Reading a nanobody interface with DinB

A glutamate juts from a short helix of the bacterial damage-inducible protein DinB, offering its negative charge to an approaching nanobody. Around it lie a nonpolar patch and a loop containing prolines and a lysine. Here DinB is the target and the nanobody is the binder. All structures, and every gain or loss in binding, are computed and have not been checked by experiment.

Target sequence: MSIAQSLLPEFEHEIAGVRRVLERIPVEHLDYRPHPKSMTLGELANHLAVMPGWVAGTLSTTDMDFDDPEIRASMPKPSSTIEGLLKTLDSGKEEAAKALAKASDADFQVIWSGRAGGKVLFSMPRIAVVRGMVLNHAVHHRAQATVYLRMLDVPVPALYGPSADEA

Starting binder sequence: EVQLVESGGGLVQPGGSLRLSCAASGFSFDLYAMSWVRQAPGKGLEWVATISWDGDIIDYVDSVKGRFTISRDNAKKSLYLQMNSLRAEDTAVYYCAKLIPFGKGANKDYRGQGTLVTVSS

Co-folded model of the target and the binder:
């Protein structure tokens, strides 16, 4: 079983969970933040929606400078609607699935470097970037989003099993 | 699937103008930044210009600043490059490119077939 064959079902499963959480976002409360040092709900939702789209870029490049104007311009439109959030998520998931399906085990072992202003901030195999910066990162922020939903009295979807609101 | 079709290339004298167009389909055009890249004969790909999804972020390679203008029409799913004061060194195949998040326009999987611009006396 290739890395891509094992990774793709996990990716799709976890992104489906992100989708269920984004469907519950109360768009009238996008400015809500639980603490002055926390993201707003809108910032968190958009951050979640964009993350699947990082996979294809990771698999087609060997580095990225976060200060590069082309990279900065590449970020998708932030959304204030559930429809827009889901459009961004689904588009990025589609791009990621295509890239994952094409990637060989050797492609996943390629070293990928993140830079700022030309300075290397980190270097690691692409598989570590995809697992850490996208998959684990999405699960992390998805968990935060469910807490935001609770604070706003919004029902939390079932994810790895029932929630108090959903069997 | 992603389809990007460039047009508007041709033969032009130095100092002349051309307007390139790129028709996009198969993806949500208004979600993505777009670039123009070019390849001169016997050379590698060179980034020319980038425009964000809403047009608020625009940048150019130094050699074309003040001469070229990138624009987009999201309703028509079209990208444009107005090229003025053309020089012999602008001779290249010009490609329209869709940028995924954290992507760059040199990626082949997100680029059209190109349109040839020849600047010659």
């Amino acid at each position: 079983m290739s890395i891509a064959q094992s990774l793709l079902p996990e990716f799709e499963h976890e992104i489906a969970g992100v989708r269920r959480v984004l469907e519950r976002i109360p768009v009238e409360h996008l400015d809500y933040r639980p603490h002055p040092k926390s993201m707003t709900l809108g910032e968190l939702a958009n951050h979640l929606a964009v993350m699947p789209g990082w996979v294809a870029g990771t698999l087609s490049t060997t580095d990225m400078d976060f200060d590069d104007p082309e990279i900065r311009a590449s970020m998708p439109k932030p959304s204030s609607t559930i429809e827009g959030l889901l459009k961004t998520l689904d588009s990025g998931k589609e791009e990621a699935a295509k890239a994952l399906a094409k990637a060989s085990d050797a492609d996943f072992q390629v070293i990928w470097s993140g830079r700022a202003g030309g300075k290397v901030l980190f270097s690691m195999p692409r598989i570590a970037v995809v697992r850490g910066m996208v998959l684990n990162h999405a699960v992390h922020h998805r968990a935060q989003a469910t807490v935001y939903l609770r604070m706003l009295d919004v029902p939390v979807p079932a994810l790895y099993g029932p929630s108090a609101d959903e069997a | 699937e992603v389809q990007l079709v460039e047009s508007g290339g041709g033969l032009v004298q130095p100092g002349g103008s051309l307007r390139l167009s790129c028709a996009a389909s198969g993806f949500s055009f208004d979600l993505y930044a777009m670039s123009w890249v070019r390849q001169a004969p016997g050379k590698g790909l060179e980034w020319v210009a980038t425009i964000s999804w809403d047009g608020d972020i625009i940048d150019y390679v130094d050699s074309v600043k003040g001469r070229f203008t990138i624009s987009r029409d999201n309703a028509k799913k079209s990208l444009y490059l107005q090229m003025n004061s053309l020089r012999a060194e602008d001779t290249a195949v010009y490609y329209c490119a869709k940028l995924i998040p954290f992507g760059k326009g040199a990626n082949k999987d997100y680029r059209g077939q190109g349109t040839l611009v020849t600047v010659s006396s």

Residues are numbered sequentially along each chain, without an antibody numbering scheme, which makes the glutamate E70. Each step makes one or more substitutions in the template, meaning the best design so far.

Step 1. Binder L31, in CDR1, rests against target K77 and K87. What does L31→D do beside these lysines?

Prediction: The substitution is tolerated, with no clear change, so the template stays. D31 forms a salt bridge with K87 and a backbone hydrogen bond with K77, and binder S28 also bonds to K87. Binder I100, P101 and F102 lose some packing, which may cancel those gains.

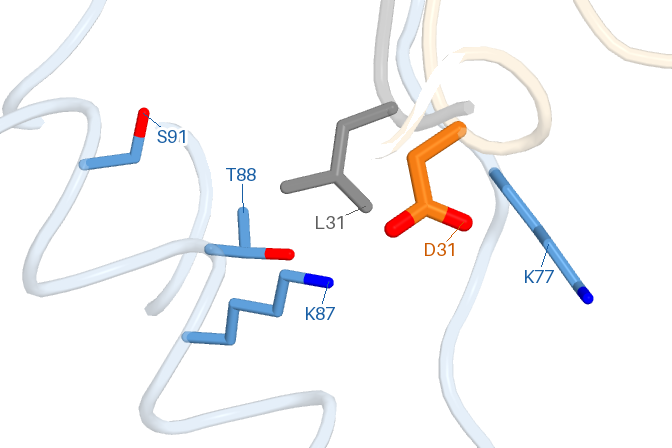
L31→D near target K77 and K87, with the old side chain gray, the new one orange and target residues blue. These views use one predicted model apiece and draw its polar contacts as dashes; only those that persist from model to model count as bonds in the text.

Step 2. In CDR2, binder I57 lies against target A73. How does I57→D fare?

Prediction: Binding is expected to stay about level, and I57 is kept. The aspartate makes a salt bridge with target K77, but the binder shifts and its S52 and W53 lose contacts. The new charge pair seems only to replace the packing it displaces.

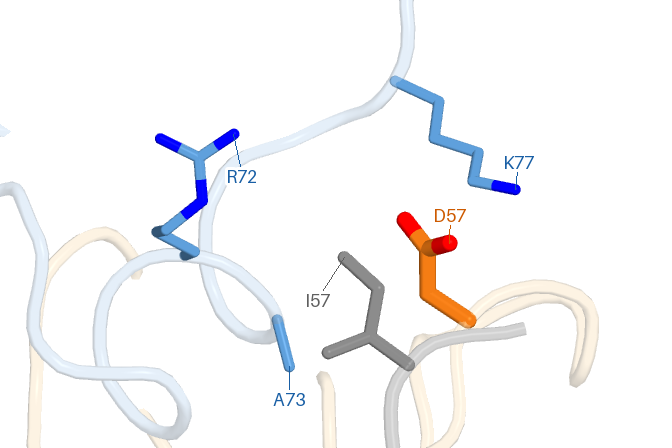
I57→D with target R72, A73 and K77.

Step 3. Binder G103, in CDR3, only grazes target E70, I71 and S74. What follows from adding a side chain with G103→D?

Prediction: It is tolerated without benefit and is not carried forward. D103 skims target G57, S60 and T61, while binder P101 and F102 trade some old contacts for new ones. The loop apparently settles into a comparable arrangement.

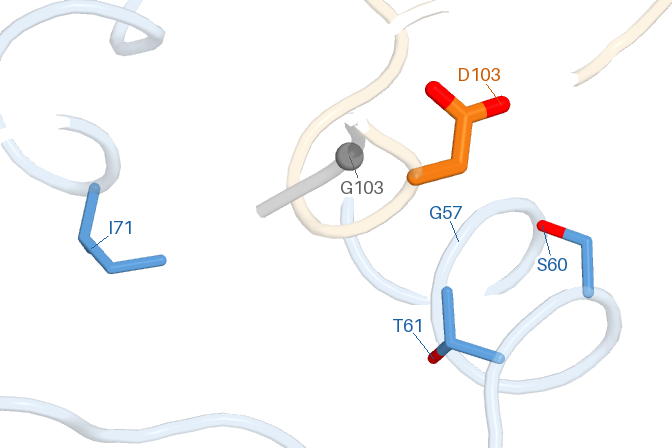
G103→D with target G57, S60, T61 and I71.

Step 4. Binder Y32, in CDR1, makes faint contact with target S91. What happens when Y32→N replaces its ring with a small amide?

Prediction: The substitution is predicted to strengthen binding and enters the template. N32 has no lasting target contact. Elsewhere, binder W47 gains target P69 and binder F102 loses target I71. These contacts offer no clear explanation.

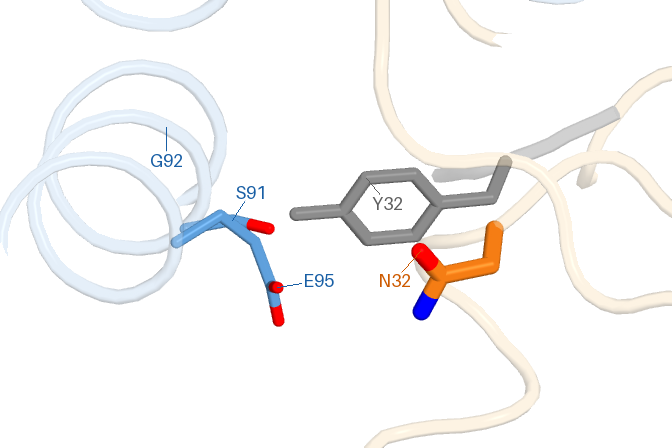
Y32→N with target S91, G92 and E95.

Step 5. Binder G103 still lies lightly against target E70, I71 and S74. How does the long, nonpolar side chain of G103→M compare with glycine?

Prediction: Modelled binding weakens, so glycine stays. M103 meets target G57, but binder S35 loses its hydrogen bond to E70 and binder W47 leaves target P69. Since aspartate is tolerated here, the trouble probably lies in methionine's size or character.

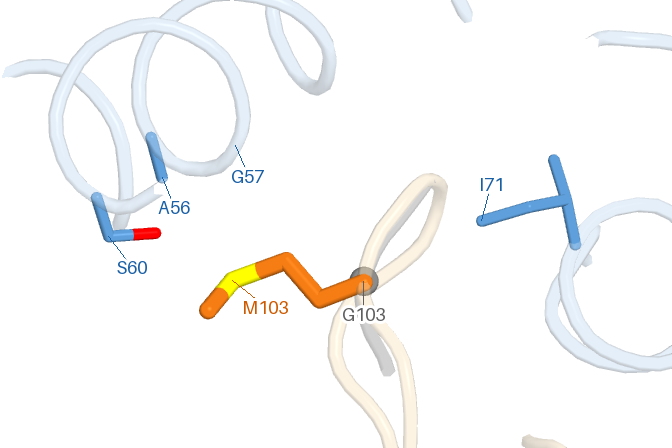
G103→M with target A56, G57, S60 and I71.

Step 6. Further along CDR3, binder N107 just brushes target S60. What is the effect of N107→G?

Prediction: This is predicted to be damaging, and N107 remains. G107 has no steady partner, although binder F102 gains target P76 and binder G103 gains a backbone hydrogen bond to target S74. The contacts do not explain the decline; perhaps another glycine leaves the loop too flexible.

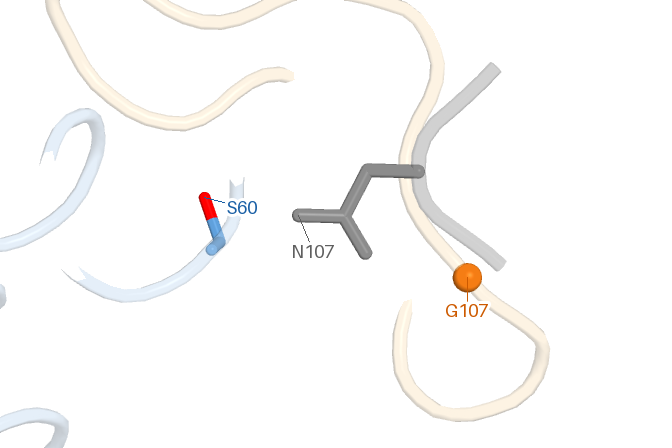
N107→G beside target S60.

Step 7. Binder A33, in CDR1, has only slight contact with target A73 and S74. What comes of removing its methyl group with A33→G?

Prediction: Computed binding gets a boost, and G33 joins N32 in the template. G33 itself hardly meets A73, but binder L99 now reaches that residue and binder I57 reaches target R72. Binder L31 gives up target K87 and gains a backbone hydrogen bond to target K77. Less bulk may let the surrounding residues settle closer.

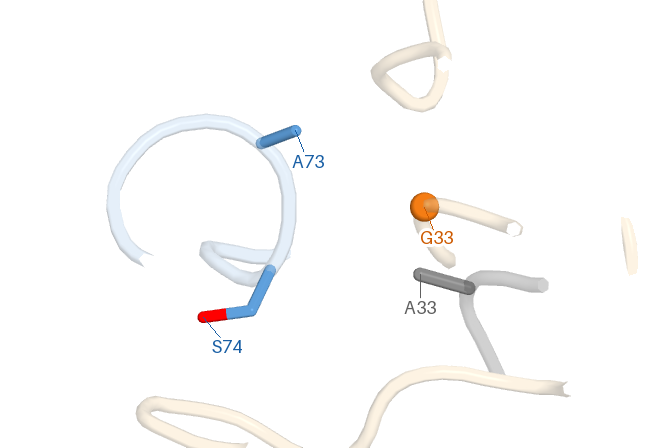
A33→G with target A73 and S74.

Step 8. Neither binder N32 in CDR1 nor binder A106 in CDR3 holds a steady target contact. How does N32→Y + A106→D turn out?

Prediction: The pair is predicted to be advantageous, and both are carried forward. The restored Y32 leans on target P76, while D106 finds no stable partner. Binder P101 gains target V50, and binder D109 forms a salt bridge with target K102. Tyrosine may fit differently beside G33 than beside the alanine present in step 4, but neither substitution can be credited alone.

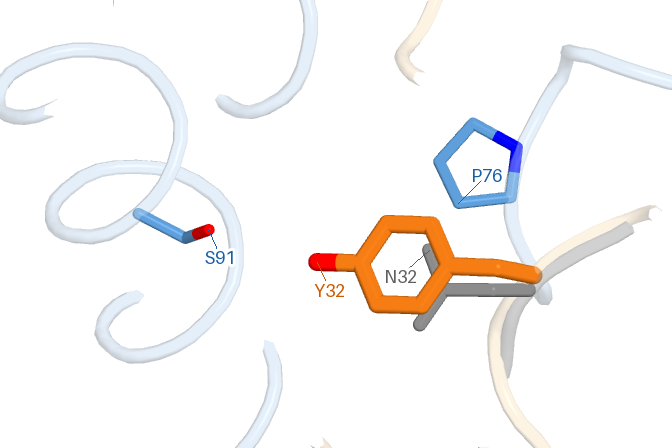
N32→Y with target P76 and S91.

Step 9. Binder K104, in CDR3, forms a salt bridge with target D68 and lies along E70 and I71. What does the rigid ring of K104→P bring?

Prediction: Proline is predicted to diminish binding, so lysine stays. P104 touches target T61 instead, and binder S35 and T50 both let go of E70. Losing the charge pair is a likely cause, perhaps compounded by a constrained backbone.

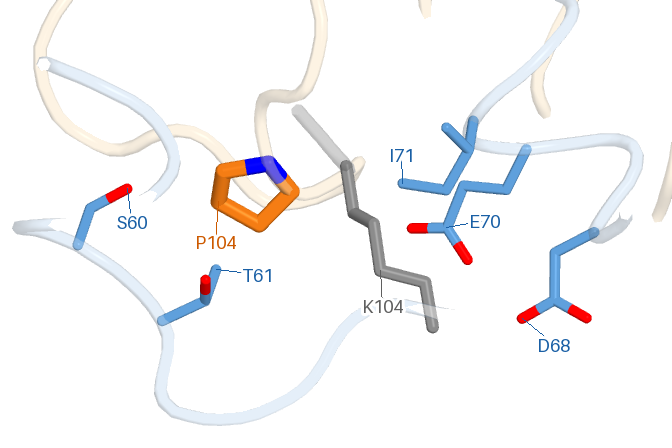
K104→P with target T61, D68, E70 and I71.

Step 10. Binder S35, in CDR1, hydrogen-bonds to target E70. What if S35→Y places the hydroxyl on an aromatic ring?

Prediction: Modelled binding falls sharply, and serine is retained. Y35 makes no consistent target contact, and binder T50, P101 and K104 each lose some packing. Tyrosine is probably too long to put its hydroxyl where E70 can accept the bond.

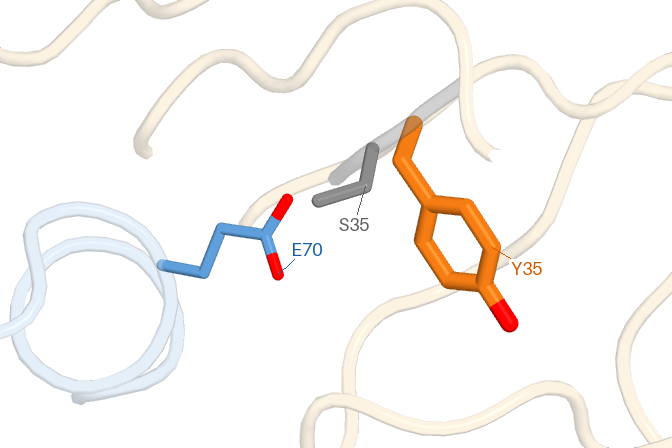
S35→Y beside target E70.

Step 11. Binder G33 grazes target A73, and the backbone of binder G105, in CDR3, hydrogen-bonds to target E70. What results from G33→F + G105→R?

Prediction: The pair is predicted to be severely damaging, and the template stands. The binder cannot be placed reliably, so no new contacts can be described. Arginine might seem a match for E70, but either large side chain could crowd the helix, and their effects cannot be separated.

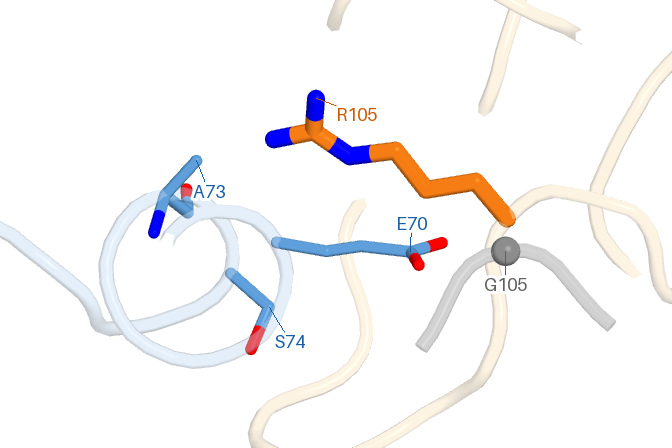
G105→R with target E70, A73 and S74.

Step 12. Binder K104 pairs with target D68 and contacts E70 and I71. How does K104→Q, polar but uncharged, perform?

Prediction: Glutamine is predicted to weaken binding and is not adopted. Q104 only skims target T61, D63 and I71, and the bond from binder S35 to E70 disappears. Glutamine lacks proline's backbone constraint, so the result points toward lysine's charge and reach.

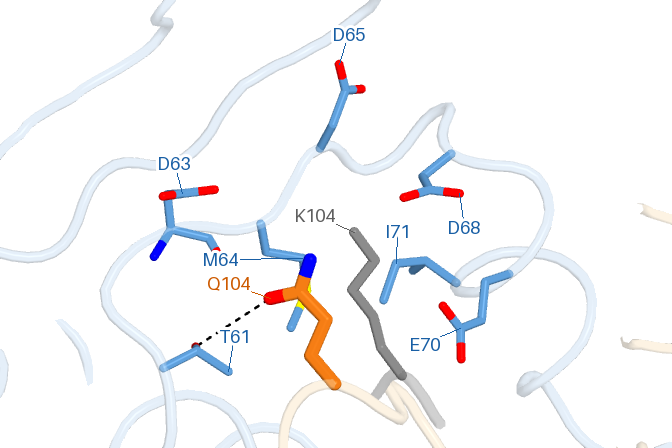
K104→Q with target T61, D63, D68, E70 and I71.

Step 13. What happens when K104→G removes the binder side chain that meets target D68, E70 and I71?

Prediction: A large loss of binding is expected, and K104 stays. G104 has no persistent contact, and target P69 passes from binder T50 to I57. Every replacement tried here loses the salt bridge; glycine may fare worst because it also offers no packing and loosens the loop.

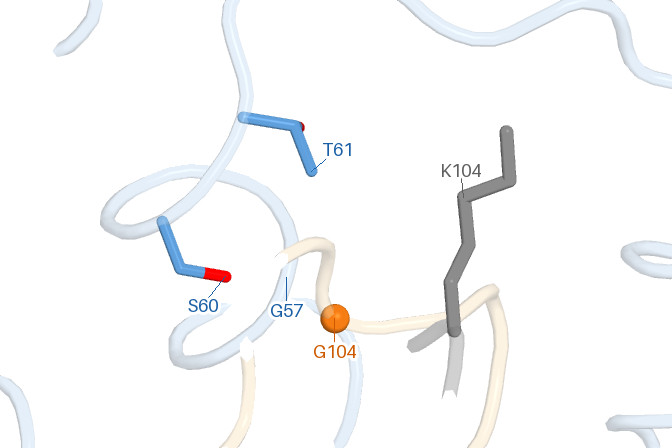
K104→G near target G57, S60 and T61, with the old binder laid onto the new pose.

Step 14. Near the end of CDR3, binder D109 makes a salt bridge with target K102. What does D109→P do?

Prediction: Proline is predicted to be tolerated, with no gain, so the template is unchanged. P109 has no steady target contact, and target P69 again passes from binder T50 to I57. This salt bridge appears to matter much less than the one made by binder K104.

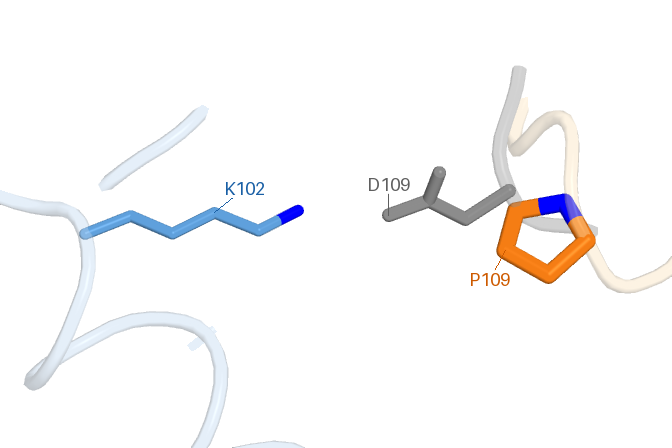
D109→P beside target K102.

Step 15. Binder L31 now rests on target K77 and shares a backbone hydrogen bond with it. How does L31→D fare in this template?

Prediction: It is predicted to boost binding and is carried forward. D31 keeps both interactions, without the salt bridge to target K87 seen in step 1. Binder F102 gains target G53, while binder P101 loses target V50 and binder D109 loses its bridge. A negative charge near K77 may help, though the contacts do not settle why the benefit appears only with binder G33 and D106 present.

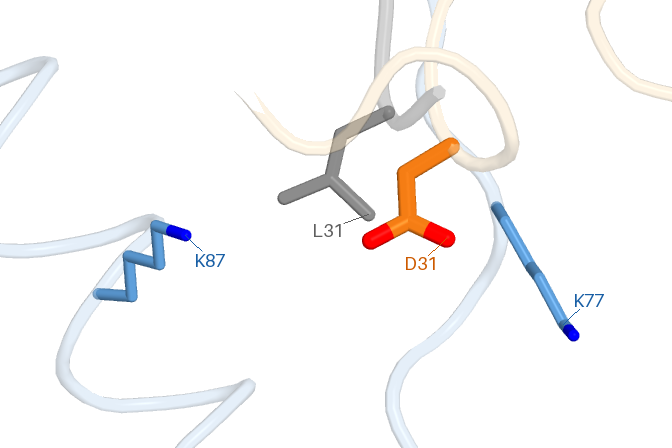
L31→D with target K77 and K87.

Step 16. In CDR3, binder F102 sits among target V50, G53, W54, M64 and M75, with a backbone hydrogen bond to S74. Binder K108 has no regular partner. What is the effect of F102→L + K108→E?

Prediction: Together they greatly diminish computed binding, and neither is kept. L102 retains only W54, M64 and the backbone bond, while E108 stays unengaged. Binder S35, L99 and K104 lose their links to target E70, A73 and D68, respectively. Leucine probably underfills the nonpolar patch, but the charge reversal may contribute too.

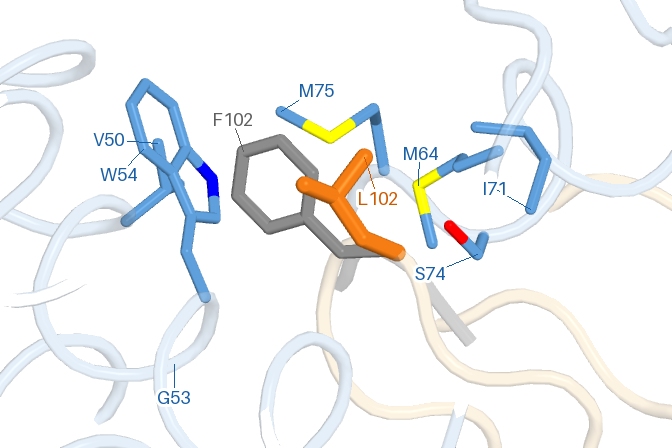
F102→L with target V50, G53, W54, M64, S74 and M75.

Step 17. Binder L99, in CDR3, spans target E70, A73 and S74. How does the shorter nonpolar side chain of L99→V compare?

Prediction: Valine is predicted to weaken binding markedly, so leucine remains. V99 reaches only S74. Binder S35 and T50 lose E70, binder Y110 loses its hydrogen bond to target E95, and binder D59 comes close to the like-charged target D68. Leucine's reach seems to help seat the whole helix.

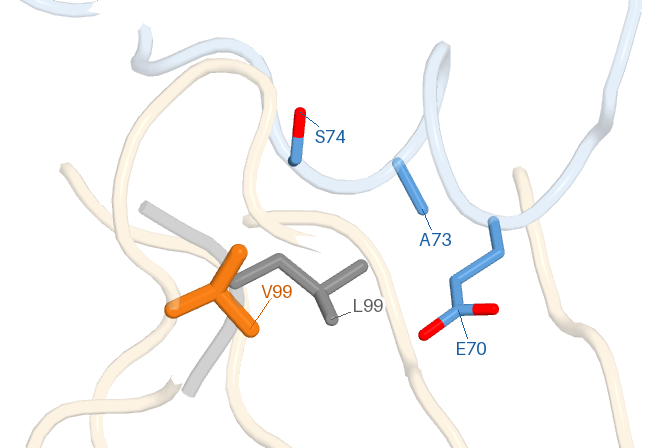
L99→V with target E70, A73 and S74.

The best design overall is the template from step 15, which differs from the start by L31→D + A33→G + A106→D. It is predicted to bind far better than the start, and its interface is modelled with confidence.

Final binder sequence: EVQLVESGGGLVQPGGSLRLSCAASGFSFDDYGMSWVRQAPGKGLEWVATISWDGDIIDYVDSVKGRFTISRDNAKKSLYLQMNSLRAEDTAVYYCAKLIPFGKGDNKDYRGQGTLVTVSS

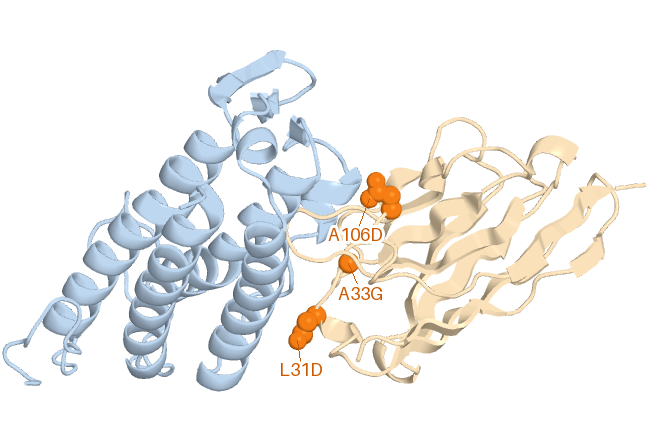
The final complex, with the target pale blue, the binder pale orange and side chains that differ from the start as orange spheres.

The predictions favor a binder that fits closely around the target helix bearing E70. On the binder, that means a small hydrogen-bonding serine at 35, glycine at 33, a backbone bond from G105 and leucine's reach at 99, supported by W47 and T50. They also favor a long, positive lysine at 104 facing target D68 and, less certainly, a broad aromatic ring at 102 against target W54, M64 and M75. Binder D31, Y32 and W53 cover the target loop from P76 to P78, while binder Y110 bonds to target E95.

The predictions argue against bulk beside the helix, shortening binder L99, methionine at 103, replacing K104 and adding glycine at 107. They give no automatic reward for a salt bridge, since gaining one at binder position 31 or 57, or losing one at 109, leaves modelled binding about the same. What they favor is charge pairing that preserves the close fit around it.